The target is the N-terminal domain of a GHMP kinase family protein from Leptospira interrogans, and the binder is a helical miniprotein of 66 residues.

Target sequence: MSSILQYSIRVPGTSANLGPGFDLFGLAFRIYNQFQFQFLPGKEFKTSVKGMETLPFGPDEDLVLSSYRSYFKRFLSGKEIIPYSLLMDLKLPMKGGLGSSASAAVAGVCSARFVHKKFYPEISIPKENEFLFHLGQIEGHPDNTIPAYLGGFVFSYFNGNRLEFVQKKISKESTLFFDRAEFRNFYSSI

Starting binder sequence: MLTEKQKKAFAKILKKAKKVKSLKDVLKLIKELIDLFEDDDEGFIKYFGKLMNPDFRKKLEKLLKQ

The two are predicted to dock like this:
């Protein structure tokens, strides 16, 4: 058997730094990290970054892998975690609050859901809100991961075991414009 | 530029913002703002900034502690 199951996803950068008490809001940009997975049952996990000889994070800091495993732990308990070979094309700065960690969390849980559908179809996938709740919990707050997954502007919060949200889709004709008190300082300088 | 209808609607949003008591109230308020600027992303972002004044930010901080 020579066919290899592949999954590619690009995840936008986000800004959630709206000031104190505003961990509920996030805005996705049109700058993306790209993640290319090949799923390799019976093999080992491998990860590389385009244009780098070594990973820009330590082995205990691989948020794609930890997010991927967390999906299995939550929704596929007791099932074999399918290894992958991952190539990342990182366009977001690793620092600066533009959601590079959130992009990794999104890539991890989305690829795990894809594997769920393909390798364990007998187990129902989580409903969208259950999936969103899990995704929002990865970093302890939903303000980067949820807008990175949904796109646009998102207000969200945890209500018990649910993620409540509203979304404003941003027109493709809008380039990078966003405006708020702290938005204004960041985005109007563009 | 806002129409007179939009100006009145935003004034009502600001009035409601002073009376929010829960994150559910905030969610409803943000949805009203989204609907007001349905096809105007720049207007939405501008007026979201005006909604996020210091008094409203303090209310949000208190609600997050509940």
């Amino acid at each position: 058997m020579s066919s290899i199951l592949q999954y590619s996803i690009r995840v936008p950068g986000t800004s959630a730094n709206l000031g104190p008490g505003f961990d509920l809001f996030g805005l996705a940009f049109r700058i993306y990290n790209q993640f290319q997975f090949q799923f390799l049952p019976g093999k080992e996990f491998k990860t590389s970054v385009k244009g780098m000889e070594t990973l820009p994070f330590g082995p205990d800091e691989d948020l794609v892998l930890s997010s991927y495993r967390s999906y299995f732990k939550r929704f596929l308990s007791g099932k074999e975690i399918i290894p992958y070979s991952l190539l990342m094309d990182l366009k977001l700065p690793m620092k600066g609050g533009l959601g590079s960690s959130a992009s990794a969390a999104v890539a991890g849980v989305c690829s795990a859901r894809f594997v769920h559908k393909k390798f364990y179809p007998e187990i129902s996938i989580p409903k969208e809100n259950e999936f969103l709740f899990h995704l929002g919990q990865i970093e302890g707050h939903p303000d980067n991961t949820i807008p990175a997954y949904l796109g646009g502007f998102v207000f969200s919060y945890f209500n018990g075991n649910r993620l409540e949200f509203v979304q404003k889709k941003i027109s493709k004709e809008s380039t990078l414009f966003f405006d708020r008190a702290e938005f204004r300082n960041f985005y109007s300088s563009i | 530029m806002l129409t007179e209808k939009q100006k009145k609607a935003f004034a009502k949003i600001l009035k409601k913002a002073k009376k929010v008591k829960s994150l559910k109230d905030v969610l409803k308020l943000i949805k009203e703002l989204i609907d007001l600027f349905e096809d105007d992303d720049e207007g939405f972002i501008k007026y979201f900034g005006k909604l996020m004044n210091p008094d409203f930010r303090k209310k949000l901080e208190k609600l997050l502690k509940q």

The site on the target spans a loop around Gly21 and Phe22, strands bearing Phe25, Phe153, Phe155 and Glu164 to Lys168, and the loop that follows. Nothing here is measured: structures and binding effects alike are computational predictions. Each mutant is built from, and compared with, the best design so far, called the parent.

## Mutant 1

I34W/I45L/G49T is predicted to be strongly affinity-reducing. The mutant cannot be placed reliably, so only the old contacts are known. The binder's Ile34, in helix 2, rests against target Val166 and Lys168, and Ile45, in helix 3, meets target Phe178; Gly49 has no stable partner. Tryptophan may be too bulky at 34, but no swap is isolated.

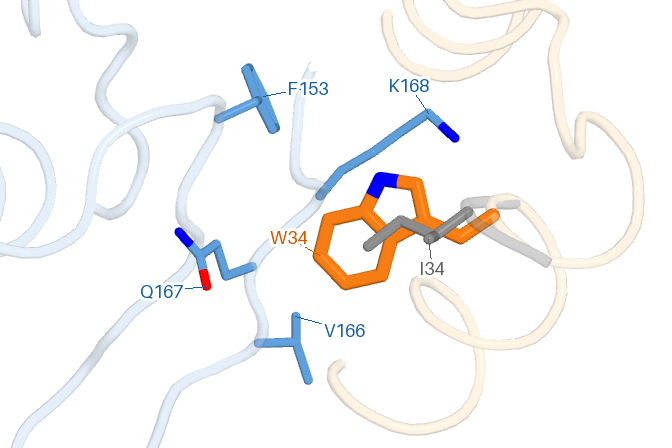
I34W near target Val166 and Lys168, with the old side chain gray, the new one orange and target residues blue. The close-ups each come from a single predicted structure, whose polar contacts are dashed; the discussion ignores those that don't recur across predictions.

## Mutant 2

Predicted binding after K24M/F37Y/I45P is far worse than the parent's, with no dependable pose. In the parent, the binder's Lys24 only grazes target Tyr157, and Phe37 hydrogen-bonds to target Lys168 through its backbone. Proline at 45 is a plausible culprit, since it could distort helix 3.

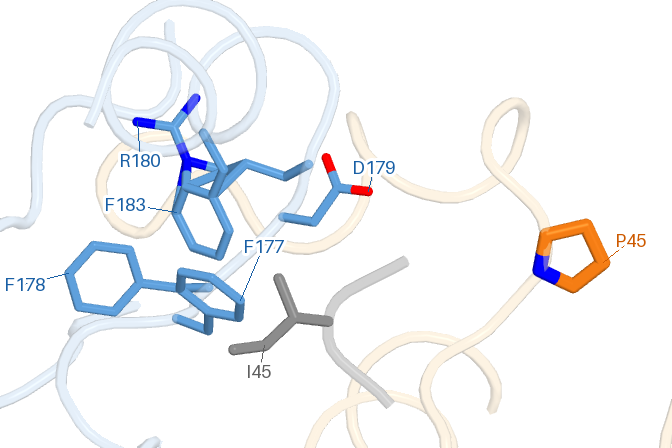
I45P laid onto the parent's pose, near target Phe177 and Phe178.

## Mutant 3

With D41N/F48D in place, the binder is expected to underperform the parent badly, and its position becomes uncertain. Asparagine cannot keep the salt bridge from the binder's Asp41 to target Lys168. Aspartate at 48 puts a charge where a ring sat against target Leu18, Phe25 and Phe153. Either change could be costly.

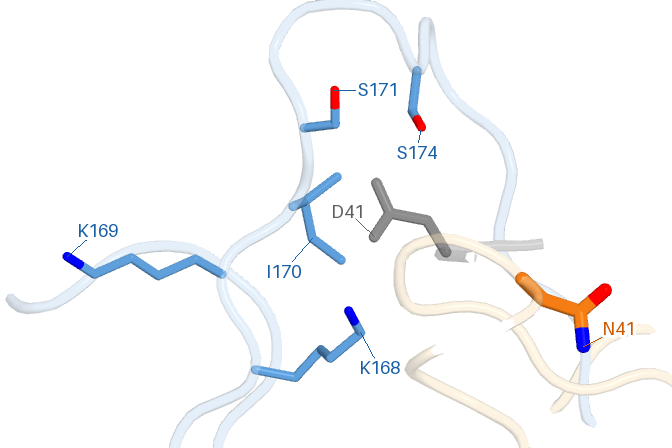
D41N laid onto the parent's pose, near target Lys168, Ser171 and Ser174.

## Mutant 4

I30V/E42N is computed to reduce affinity sharply, leaving no trustworthy pose. The binder's Ile30 fills the space among target Phe25, Phe155 and Val166, whereas Glu42 only brushes target Phe177. The shorter valine may leave that hydrophobic space underfilled.

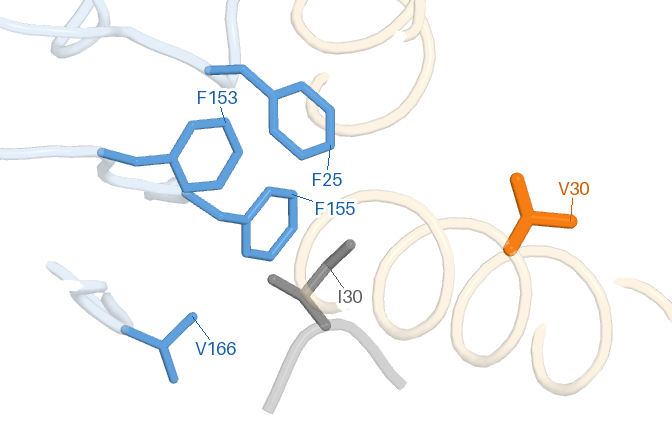
I30V laid onto the parent's pose, near target Phe25, Phe155 and Val166.

## Mutant 5

Modelled binding after V26E/I30V/F44I is much worse than the parent's, again without a settled pose. Besides shortening position 30, this puts a charge where the binder's Val26 meets target Phe155 and removes the Phe44 ring from target Phe153 and Lys168. All three swaps plausibly erode hydrophobic packing.

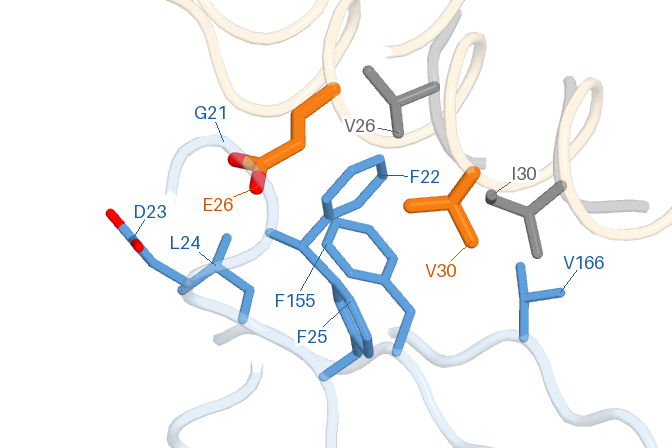
I30V and V26E near target Phe25, Phe155 and Val166.

## Mutant 6

With I30L/G49W, the binder is predicted to roughly match the parent. Leu30 keeps isoleucine's partners, target Phe25, Phe155 and Val166, suggesting that a differently branched side chain of equal size fits. Trp49 reaches target Phe22 and Arg180, with no net benefit. The starting design remains the parent.

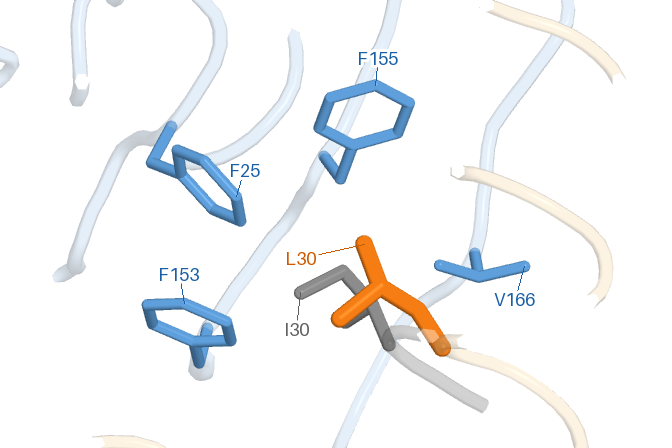
I30L near target Phe25, Phe155 and Val166.

## Mutant 7

F44Y/K46T is classed as strongly affinity-reducing in the prediction, and no reliable pose emerges. The binder's Lys46 has no lasting target contact, so suspicion falls on position 44. There, tyrosine's hydroxyl may not fit against target Phe153 and Lys168.

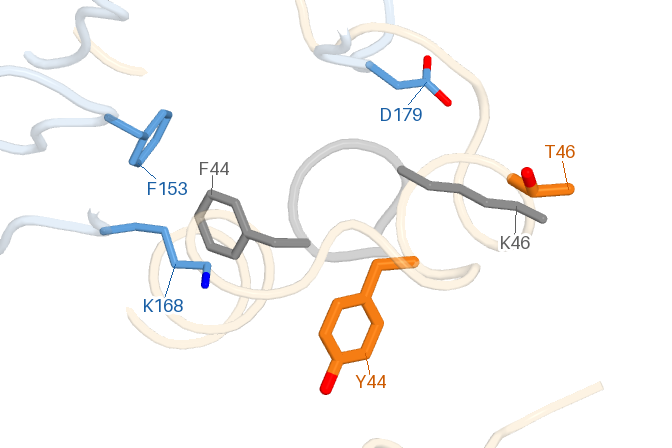
F44Y and K46T laid onto the parent's pose, near target Phe153, Lys168 and Asp179.

## Mutant 8

Predicted binding after L27K/E61A is better than the parent's. Like the leucine before it, the binder's Lys27 lies across target Phe155, Tyr157 and Val166. It gives up target Phe165 but forms a salt bridge with target Glu164, which seems to suit a hydrocarbon stem with a charged tip. In helix 4, Ala61 mostly withdraws from target Gly21, which the binder's Leu60 now contacts. Either swap may be responsible, and both carry forward into the new parent.

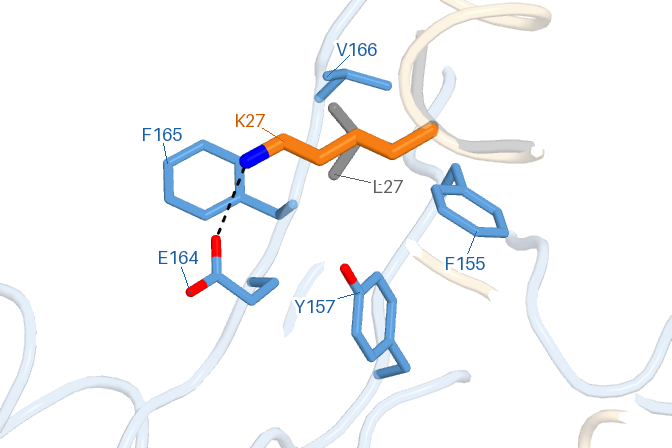
L27K near target Phe155, Tyr157, Glu164 and Val166.

## Mutant 9

With K27W/F44I/R57N, the binder is expected to fall far behind the parent and cannot be placed with confidence. Tryptophan forfeits the salt bridge to target Glu164, isoleucine again replaces the ring at 44, and asparagine shortens a side chain that touched target Phe22. Their effects cannot be separated.

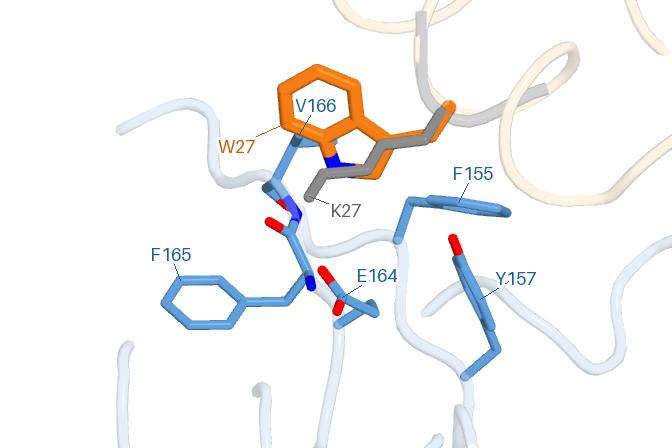
K27W laid onto the parent's pose, near target Phe155, Tyr157 and Glu164.

## Mutant 10

K27R/F44E/F48Y is predicted to be heavily affinity-reducing, with an unresolved pose. Arginine keeps the positive charge at 27, so the likelier trouble is in helix 3. The binder's Phe44 and Phe48 both meet target Phe153, and these swaps bring a carboxylate and a hydroxyl to that nonpolar surface.

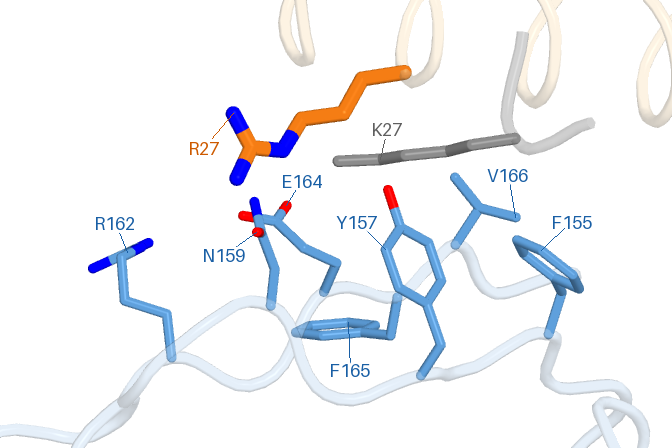
K27R laid onto the parent's pose, near target Phe155, Tyr157 and Glu164.

## Mutant 11

Computed binding after F48V/M52I is on par with the parent's. The binder's Val48 keeps target Phe153 but loses Phe25 and Tyr187, while Ile52, in a loop, keeps target Phe25 but loses Phe22. These positions seem to tolerate smaller or more compact side chains that stay nonpolar. Neither swap is kept.

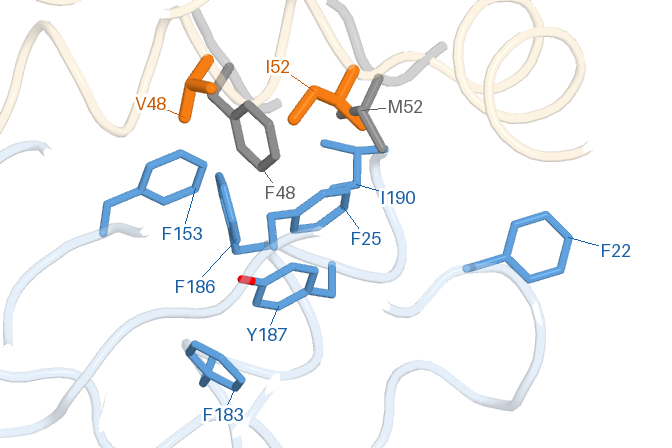
F48V and M52I near target Phe22, Phe25, Phe153 and Tyr187.

## Mutant 12

With I34V/L64E, the binder is predicted to outbind the parent. Val34 stays against target Lys168 but leaves Val166. Glu64 keeps leucine's contacts with target Asp23 and Leu24, although it brings a like charge close to that aspartate. The binder's Phe48 gains target Phe186, while backbone hydrogen bonds from positions 37 and 38 to target Lys168 disappear. These contacts do not readily explain the gain. This mutant becomes the parent.

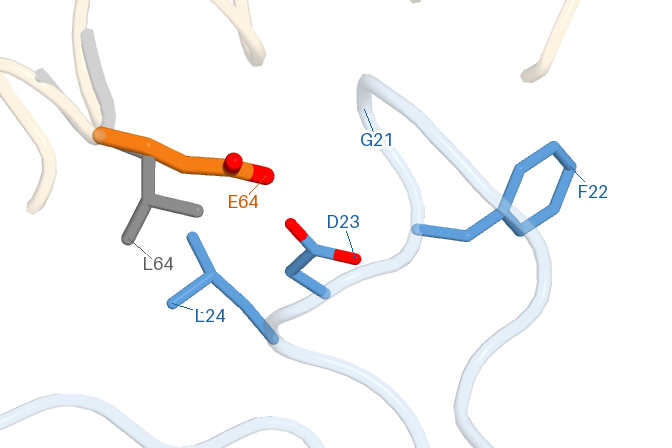
L64E near target Asp23 and Leu24.

## Mutant 13

I30M/I45F/R57T is classed as affinity-enhancing in the prediction. The binder's Met30 retains target Phe25, Phe155 and Val166. Where Ile45 met target Phe178 and Phe186, Phe45 sits among target Phe153, Ile170, Phe177 and Phe186. Thr57 keeps target Phe22 but gives up arginine's hydrogen bonds to the backbone of target Ser189 and Ile190. Fuller packing at 45 is an attractive explanation, though it is not isolated. All three swaps pass into the new parent.

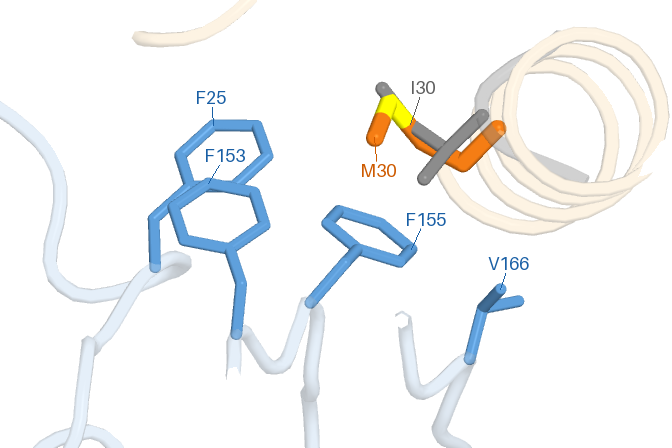
I30M near target Phe25, Phe155 and Val166.

## Mutant 14

Modelled binding after L23F/D41E/L60Y is far worse than the parent's, and the pose shifts. The binder's Glu41 still hydrogen-bonds to the backbone of target Ser171, but loses the salt bridge to Lys168 despite keeping its charge. The binder's Phe23 and Tyr60 both newly reach target Phe155, and Tyr60 leaves target Leu24. The longer acid or the added bulk could be displacing the binder.

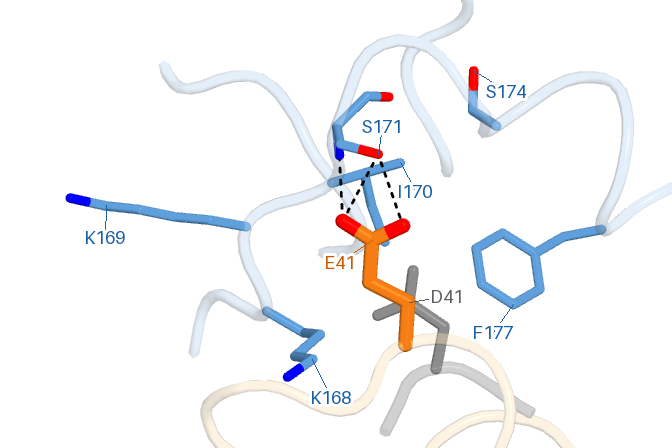
D41E near target Lys168, Ile170 and Ser171.

## Mutant 15

With K27L/F45M, the binder is expected to about match the parent. Its Leu27 trades the salt bridge for broader packing over target Tyr157, Glu164 and Phe165. Met45 keeps target Phe153 and exchanges the ring's other partners for target Phe178 and Tyr187. Neither the salt bridge nor the ring looks indispensable, though opposing effects could cancel. The parent stays.

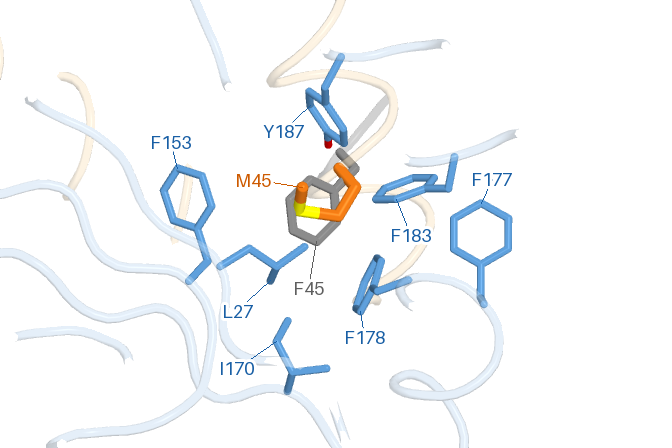
F45M near target Phe153, Phe178 and Tyr187.

## Mutant 16

L23F/F37L/F45K is predicted to be affinity-reducing. The binder's Phe23 keeps target Leu24 and Tyr157, and position 37 only skims target Lys168 before and after. The clearest change is at Lys45, which abandons the hydrophobic cluster and merely brushes target Leu176 and Phe177. The cost of burying a charge probably keeps it out.

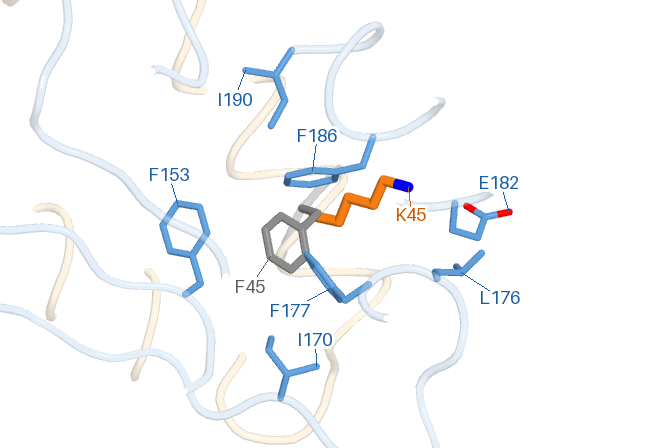
F45K near target Phe153, Leu176, Phe177 and Phe186.

## Mutant 17

Predicted binding after L23M/D41A/A61S is much worse than the parent's. The binder's Met23 retains leucine's partners, and Ser61 exchanges target Gly21 for a faint contact with Phe22. Ala41 loses both the salt bridge to target Lys168 and the hydrogen bond to the backbone of target Ser171, the likeliest cause of the drop.

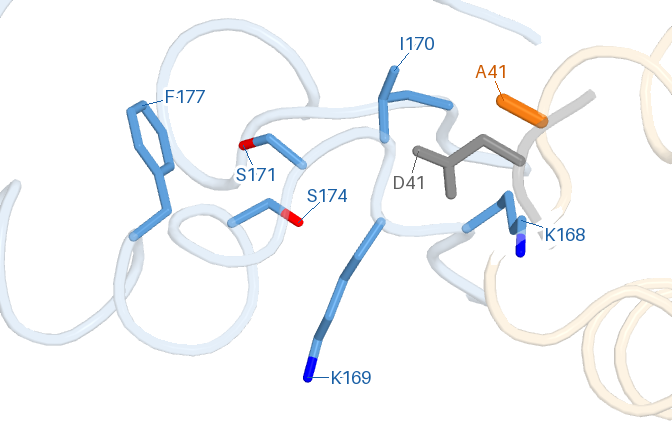
D41A near target Lys168, Ile170 and Ser171.

## The resulting design

The best design overall is mutant 13, which carries L27K/I30M/I34V/I45F/R57T/E61A/L64E relative to the start. It is predicted to bind far better than the starting design, with a confidently modelled interface.

Final binder sequence: MLTEKQKKAFAKILKKAKKVKSLKDVKKLMKELVDLFEDDDEGFFKYFGKLMNPDFTKKLAKLEKQ

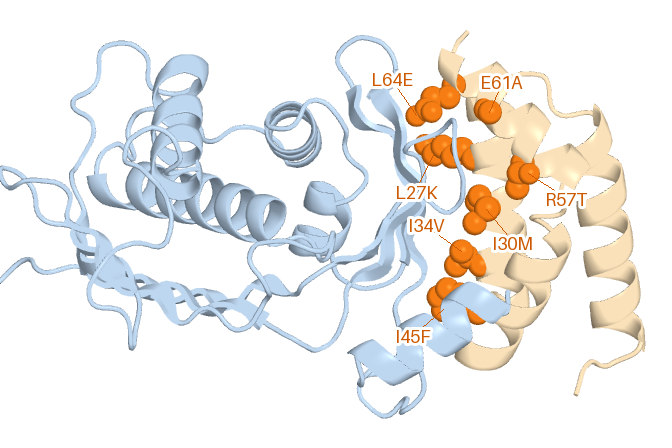
The final complex, with the target pale blue, the binder pale orange and side chains that differ from the start as orange spheres.

## What this target wants

The predictions favor a hydrophobic face anchored by a well-placed acid, although every inference comes from swaps made in combination. Binder position 41 favors aspartate, which reaches both target Lys168 and the Ser171 backbone. Every mutant with asparagine, glutamate or alanine there fares far worse, as does every mutant that replaces the binder's Phe44 beside target Phe153.

Binder position 30 suits methionine, leucine or isoleucine against target Phe25, Phe155 and Val166. Position 45 suits phenylalanine or methionine, and 48 phenylalanine or valine. The binder's Val26, Met52 and Leu60 extend this nonpolar face, while position 27 accepts lysine or leucine beside target Glu164.

The predictions argue against charges at binder positions 26, 44, 45 and 48, tyrosine at 44 or 48, valine at 30, tryptophan at 27 or 34, and proline in helix 3. Extra contacts alone do not ensure better predicted binding.